# Designing a minibinder against the chaperone NapD

The target was the chaperone NapD from *Endozoicomonas*.

Target sequence: MTQAAEICAISGVVVRALPEQLTDVTRQLEALPGVEVHACDPQGKLVVTVEELPGEKLMVDRLTEINAVAGVLSAALIYAHQE

Starting binder sequence: SARALVEMIDSVARNLGNPLGVDVERLRRAVREHPEISPDDLLRFLMTLFAIGSLSGDPARIRRAVEAEARRYREAIPSLAPLADIFLEALRRQ

The two are predicted to dock like this:
């Protein structure tokens, strides 16, 4: 509150992955700057937020990167907010 | 805008499900009454709480996890307290 936070944009994303690759996909997603995995289920659904951090990739580039992670079948943007 | 926050609530609840039976209309009213709520804070809050609430597994463990996160947000981000209380109330009715 006393310091201005530099928060550019944030999106809610549902990632679907091969169930047998969930652990590897989760680890890879969590290694990406601004990407947080909030929960996953055994059927391959991961609930993710993607925050655009200063000096890091643009939102669209990060989403492209998520889609390219081995084991990811899709990444659906369920809400996007830009400031 | 309150409209954007309402759309966020609706989209998250639709996509993640609502097995805890949280009162979504109350959430909508809360964001209309509190337009100062940061969309970033709200999105993280909603994604976290609805996602944990929709996990498979031991209901008691899930309920404790939802309660813990609701209380954490309530303390850390006061503007979310009215929404966190809605989740906490839903847990008491289970």
């Amino acid at each position: 509150m006393t310091q201005a936070a530099e928060i550019c944009a944030i999106s809610g994303v549902v990632v679907r992955a091969l169930p047998e690759q969930l652990t590897d996909v989760t680890r890879q997603l969590e290694a990406l700057p601004g990407v947080e995995v909030h929960a996953c289920d055994p059927q391959g659904k991961l609930v993710v937020t993607v925050e655009e951090l200063p000096g890091e990739k643009l939102m669209v580039d990060r989403l492209t990167e998520i889609n390219a992670v081995a084991g990811v079948l899709s990444a659906a943007l369920i809400y996007a907010h830009q400031e | 805008s309150a409209r954007a926050l309402v759309e966020m609530i609706d989209s998250v609840a639709r996509n993640l499900g609502n097995p805890l039976g949280v009162d979504v209309e109350r959430l909508r009213r809360a964001v209309r009454e509190h337009p100062e709520i940061s969309p970033d804070d709200l999105l993280r809050f909603l994604m976290t709480l609805f996602a944990i609430g929709s996990l498979s597994g031991d209901p008691a463990r899930i309920r404790r996890a939802v309660e813990a996160e609701a209380r954490r947000y309530r303390e850390a981000i006061p503007s979310l307290a009215p929404l966190a209380d809605i989740f906490l109330e839903a847990l008491r009715r289970q």

Every structure and every effect on binding described here was predicted by computer, and none was measured.

## Helix 3 and the loop that follows it

The first candidate combined L43Y and I52L in the binder's helix 3, and its predicted affinity was lower than that of the starting design. L43 had rested against the target's I10, S11, T49 and Y79, whereas I52 only grazed target A39. Tyrosine may have been too large for the leucine's site, but the candidate could not be placed reliably on the target, and neither substitution was isolated. The starting design remained the parent, the best design so far and the basis for the next candidate.

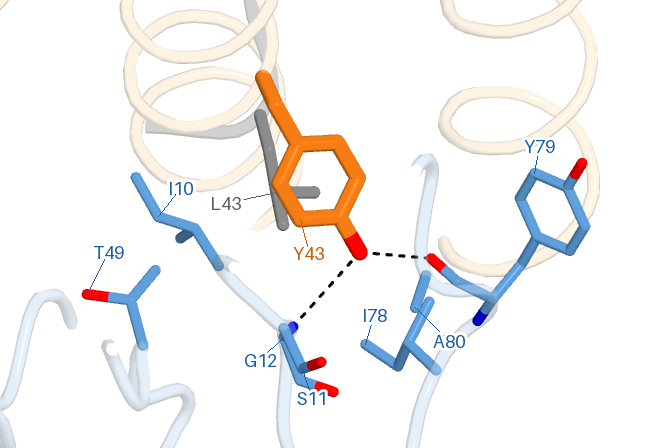
Binder substitution L43Y near target I10, S11, T49 and Y79, with the old side chain in gray, the new one in orange and target residues in blue. The close-ups each come from a single predicted structure, whose polar contacts are dashed; the text counts only contacts that most of the models share.

L55E, in the loop after helix 3, increased predicted affinity. The leucine had made only glancing contact with target C40, and the glutamate lay just as loosely beside target A39 and C40. These contacts explain little, although a polar side chain may suit the rim of an interface better than a poorly buried hydrophobic one. This candidate became the parent.

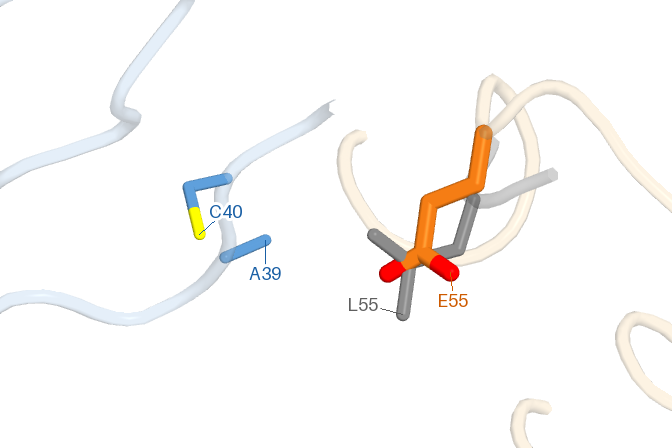
Binder substitution L55E beside target A39 and C40.

T48Y, in helix 3, was predicted to destabilize the complex. The threonine had formed a hydrogen bond with target H38, whereas the tyrosine merely leaned against that histidine. Binder D40 gained contact with target I7, but binder L43 lost its contact with target T49. A short side chain probably positioned its hydroxyl better and left neighboring contacts undisturbed.

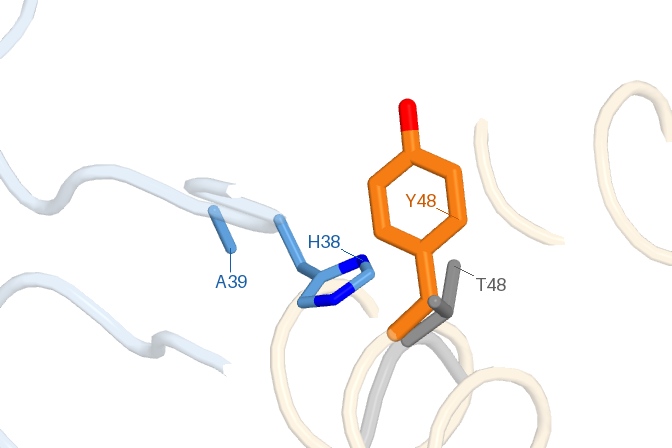
Binder substitution T48Y beside target H38 and A39.

With D40R, near the start of helix 3, the binder was predicted to bind more tightly. The aspartate had held a negative charge close to target E51. Arginine kept the contact with target I10, lay along E51 and formed salt bridges with target E51 and E83, while binder M47 also reached target V13. Turning repulsion into attraction was the likely benefit, and D40R was carried forward with L55E.

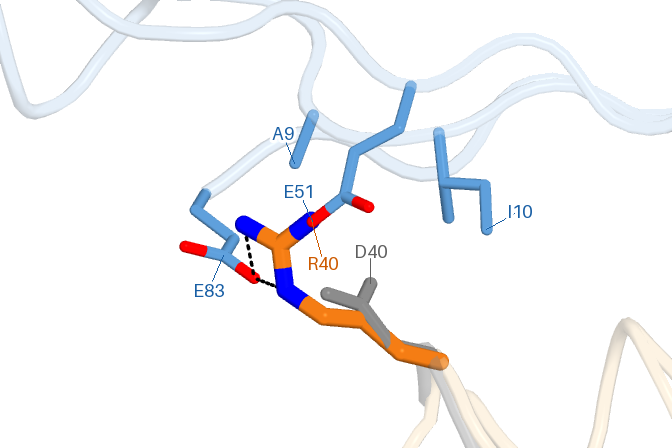
Binder substitution D40R with target I10, E51 and E83.

## Helix 1 and the first turns of helix 3

Pairing M8F in helix 1 with P39R in helix 3 decreased predicted affinity sharply. F8 still met target Y79, and R39 added a hydrogen bond to the existing contact with target H81, but binder R44 lost its salt bridge to target E51. This candidate alone could not show which substitution was responsible, and neither was kept.

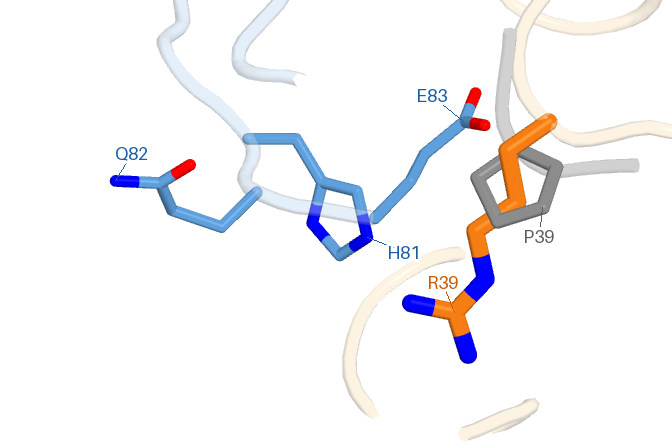
Binder substitution P39R near target H81, Q82 and E83.

R44K and I52K, both in helix 3, were together predicted to stabilize the complex. K44 did what the arginine had done, lying against target I10 and H38 and forming salt bridges with target E36 and E51. K52 only skimmed target H38 and A39, much as the isoleucine had skimmed A39. Such similar contacts did not reveal the source of the gain. Both lysines passed into the new parent.

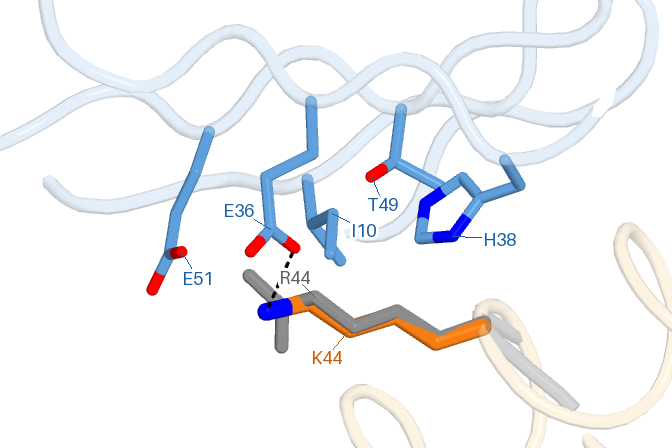
Binder substitution R44K among target I10, E36, H38 and E51.

The next candidate carried P39Y and K44S in the same helix, and predicted affinity decreased. Y39 retained the proline's contact with target H81. S44 formed a hydrogen bond with target H38 but gave up the salt bridges to target E36 and E51. Binder L43 gained contacts, while binder L16 left target V47 and binder T48 lost its hydrogen bond to H38. The missing positive charge was a plausible cause, though Y39 may have contributed.

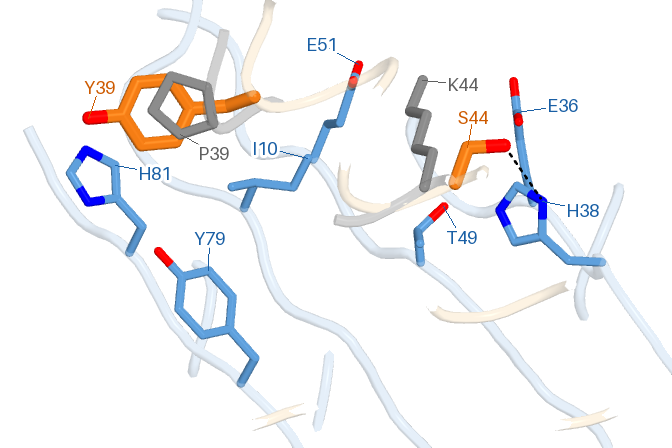
Binder substitutions K44S and P39Y with target E36, H38, E51 and H81.

S11T, in helix 1, left predicted affinity essentially unchanged. The binder's serine had formed a hydrogen bond with the backbone of target I78. Threonine instead sat against target Y79, which binder L43 now touched as well. The added packing may have offset the lost hydrogen bond, and the parent stayed as it was.

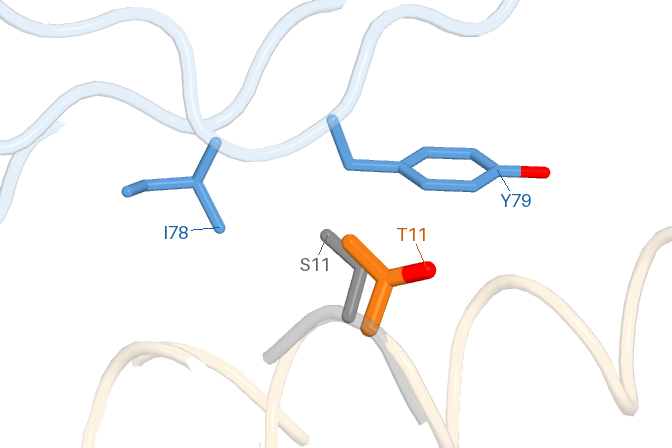
Binder substitution S11T beside target I78 and Y79.

A candidate with E7I and L16W, both in helix 1, was predicted to bind more weakly. Binder I7 made firmer contact with target Y79 than the glutamate had, but W16 met target V14 in place of the leucine's partners, V47 and I78. The hydrogen bonds from binder S11 and T48 disappeared, as did the salt bridge from binder K44 to target E51. Such scattered losses suggest that the binder shifted, perhaps to accommodate the large tryptophan.

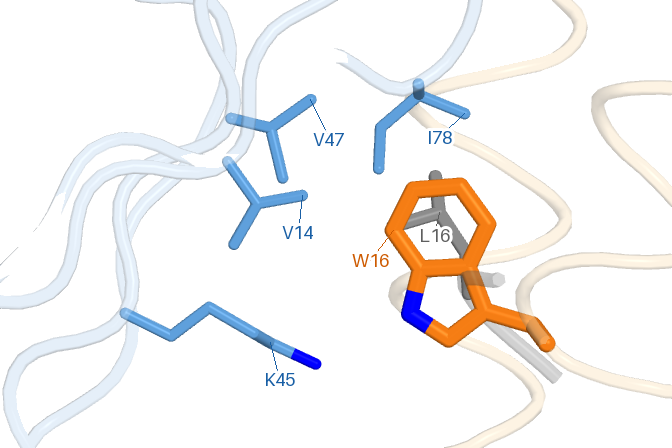
Binder substitution L16W near target V14, V47 and I78.

## The loop and the hydrophobic contacts

Predicted affinity was lower with E55W, in the binder's loop. The glutamate had only brushed target A39 and C40, whereas tryptophan lay against target D41 and P42. Binder L43 and K52 also gained contact with target T49 and A39, respectively. The added contacts did not explain the decrease, but glutamate had now outperformed both leucine and tryptophan, consistent with a preference for a polar residue here.

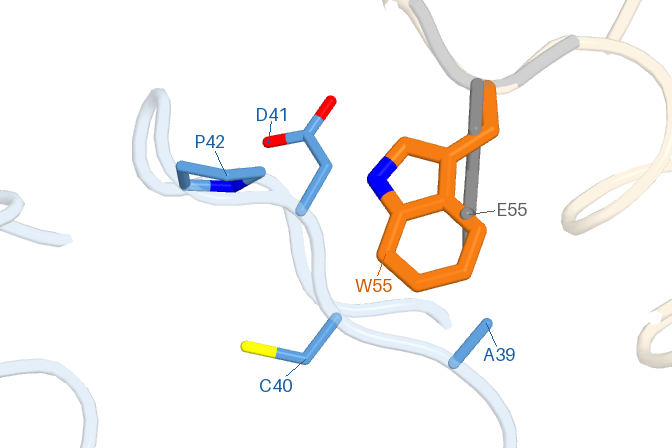
Binder substitution E55W with target A39, C40, D41 and P42.

A4P in helix 1 and L43F in helix 3 were jointly predicted to destabilize the complex. Proline lost the backbone hydrogen bond that A4 had made to target Y79. F43 kept the leucine's contacts with target I10 and S11 and extended to G12, T49 and Y79. Binder M8 also reached target H81, and binder S56 formed hydrogen bonds with target D41. The lost backbone bond or crowding by the ring could have outweighed these gains.

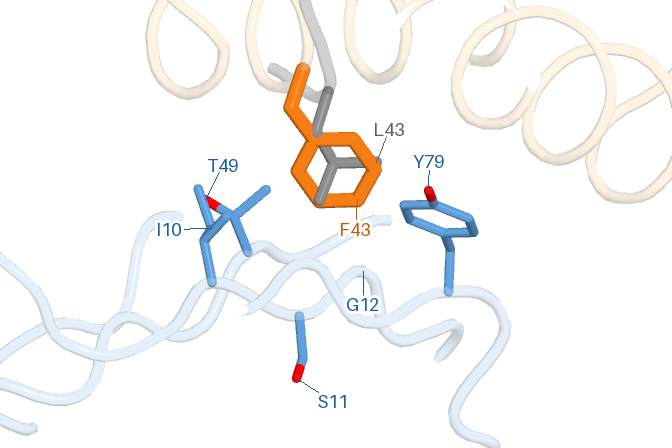
Binder substitution L43F among target I10, S11, G12, T49 and Y79.

L16K, in helix 1, caused a large decrease in predicted affinity. Leucine had covered the hydrophobic side chains of target V47 and I78. Lysine gave up those contacts and brought a positive charge close to target K45, and binder S11 lost its hydrogen bond to the I78 backbone. The substitution probably paid for both uncovering a nonpolar patch and bringing like charges together.

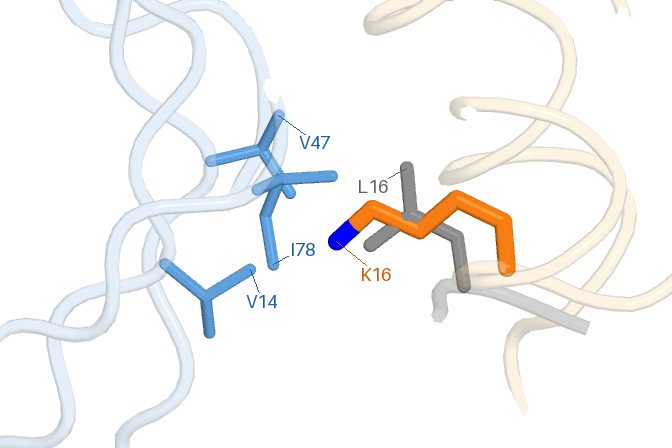
Binder substitution L16K near target V14, V47 and I78.

With M8F alone, also in helix 1, the binder was predicted to bind far more weakly. Both side chains lay against target Y79, so the contacts offered no explanation, although flexible methionine may fit there in a way that a rigid ring cannot. M8F could thus have accounted for the earlier loss when it was paired with P39R, whose own effect remained unknown.

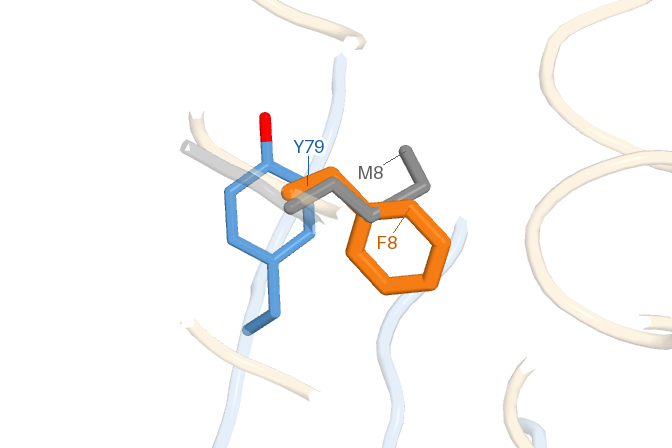
Binder substitution M8F beside target Y79.

## Helix 3 against the target's strands

R40D restored the starting residue at this position, and predicted affinity decreased. Aspartate still touched target I10, but the salt bridge to target E51 gave way to a negative charge near target E51 and E83. New contacts from binder L43 to target T49 and Y79 did not compensate. The exchange had now favored arginine in both directions, supporting the idea that this acidic patch prefers a positive partner.

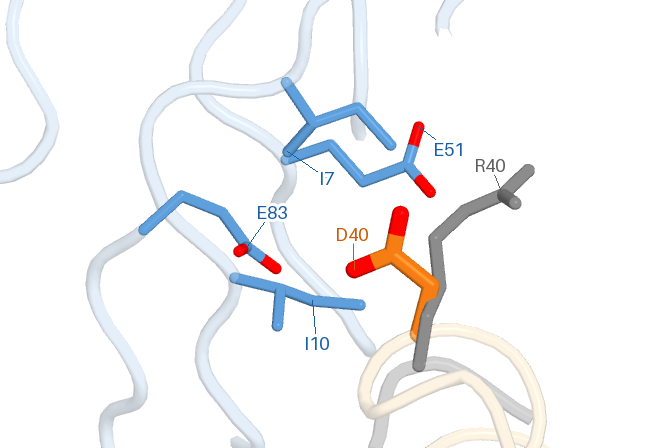
Binder substitution R40D with target I10, E51 and E83.

One helical turn further along, K44L was predicted to destabilize the complex. Leucine kept the contact with target I10 and touched target T49 instead of H38, but it could not form the lysine's salt bridges with target E36 and E51. Since arginine made those bridges and serine did not, the variants at this position together suggested that nonpolar packing was no replacement for a long, positively charged side chain.

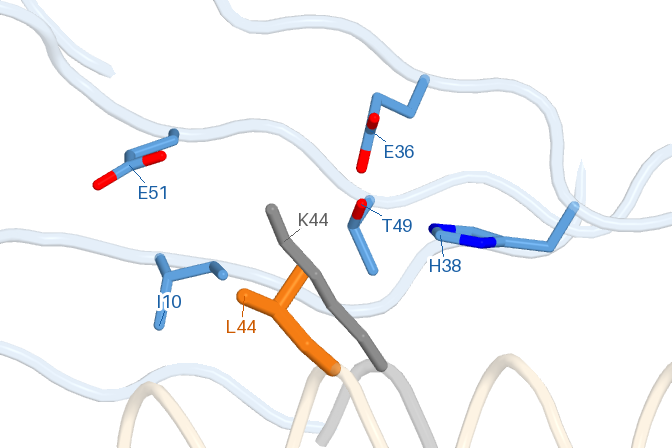
Binder substitution K44L among target I10, E36, H38, T49 and E51.

The candidate carrying L43I had a lower predicted affinity than the parent. Isoleucine preserved the contacts with target I10 and S11 and added target Y79, so no lost partner accounted for the result. Although the two residues are the same size, isoleucine branches closer to the backbone, which may have suited either the helix or this site less well.

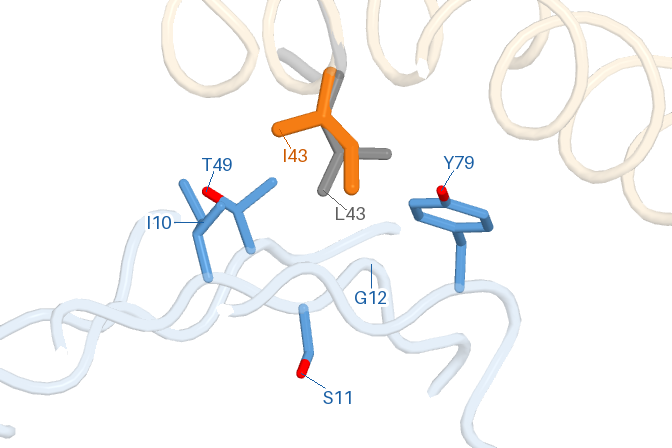
Binder substitution L43I near target I10, S11 and Y79.

Combining L43N with M47L made predicted affinity much lower. N43 touched target I10 but no longer target S11, and L47 kept the methionine's contacts with target G12, V47 and I78 while losing T49. Binder L16 also parted from target V47, and binder K44 from target I10. A polar residue beside a shorter hydrophobic one probably loosened the center of the interface, though their effects could not be separated.

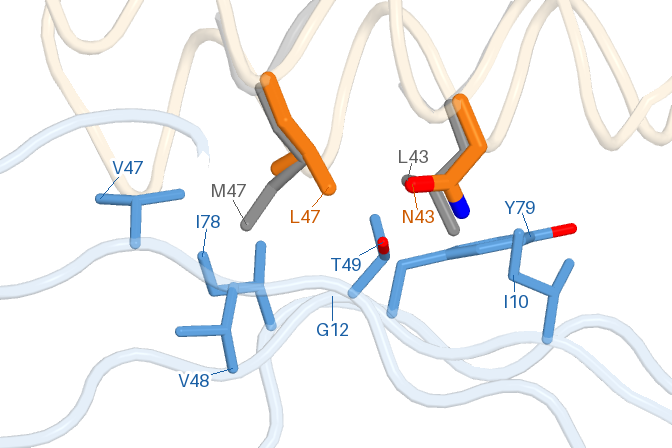
Binder substitutions M47L and L43N with target I10, G12, V47, T49 and I78.

## The outer surface and the small side chains

Two charge reversals in the binder, R14E in helix 1 and E36R in a loop, left predicted affinity about the same. Neither position made a lasting contact with the target before or after the change, which probably explains the tolerance. The parent was retained.

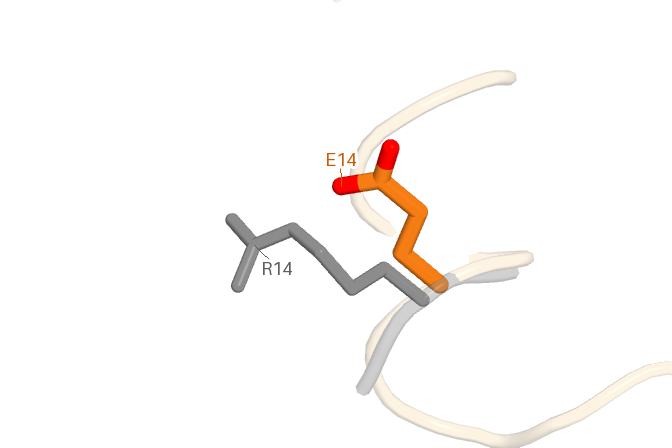
Binder substitution R14E, with no target residue near enough to be shown.

With S11A in helix 1 and A51G in helix 3, predicted affinity increased. A11 exchanged the serine's hydrogen bond to the backbone of target I78 for contact with target Y79. A51 had rested on target V47, whereas glycine only grazed V47 and A39. Meanwhile, binder L43 reached target T49, binder M47 reached target H38, and binder E55 formed a hydrogen bond with the backbone of target C40. The smaller residues may have let the helices settle more closely, but neither could be credited alone. Both were kept.

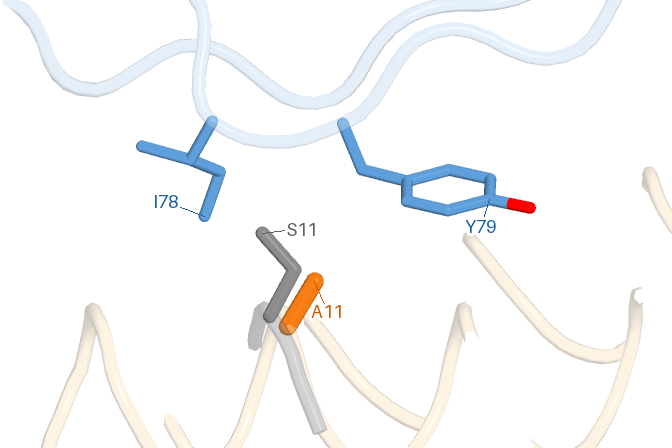
Binder substitution S11A beside target I78 and Y79.

## The whole interface

That last candidate was the best overall. It carried S11A, D40R, R44K, A51G, I52K and L55E, its interface was modelled with confidence, and its predicted affinity was far higher than that of the starting design.

Final binder sequence: SARALVEMIDAVARNLGNPLGVDVERLRRAVREHPEISPRDLLKFLMTLFGKGSESGDPARIRRAVEAEARRYREAIPSLAPLADIFLEALRRQ

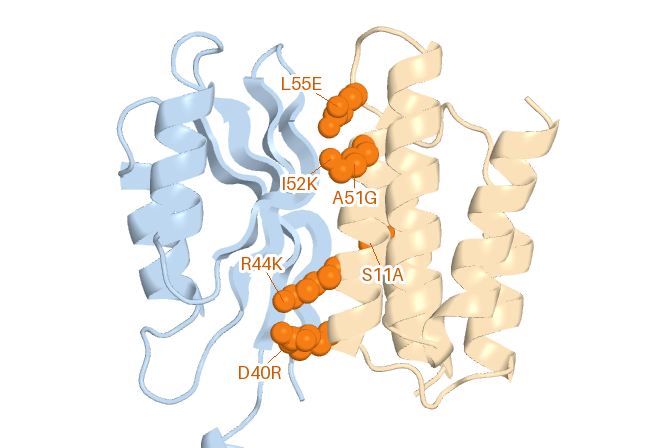
The final complex, with the target in pale blue, the binder in pale orange and the side chains that differ from the start as orange spheres.

Against NapD, the predictions favored a closely fitted aliphatic center: binder L43 and M47 over the target strands bearing I10, G12, V47 and T49, binder L16 on target V47 and I78, and binder M8 on target Y79. Beside this center, they favored long, positive side chains at binder positions 40 and 44, facing the acidic patch around target E51 and E36. The preferred design also had small residues at 11 and 51, a threonine at 48 hydrogen-bonded to target H38, a backbone hydrogen bond from A4 to target Y79, and polar loop residues E55 and S56 next to target C40 and D41.

The predictions argued against a negative charge at binder position 40, an uncharged residue at 44, lysine at 16, isoleucine at 43, and aromatic rings at 8, 48 and 55. Rings at 16 and 43 also appeared in candidates with lower predicted affinity, though only alongside other substitutions. On this surface, matching charge and shape was a better guide to predicted affinity than adding bulk.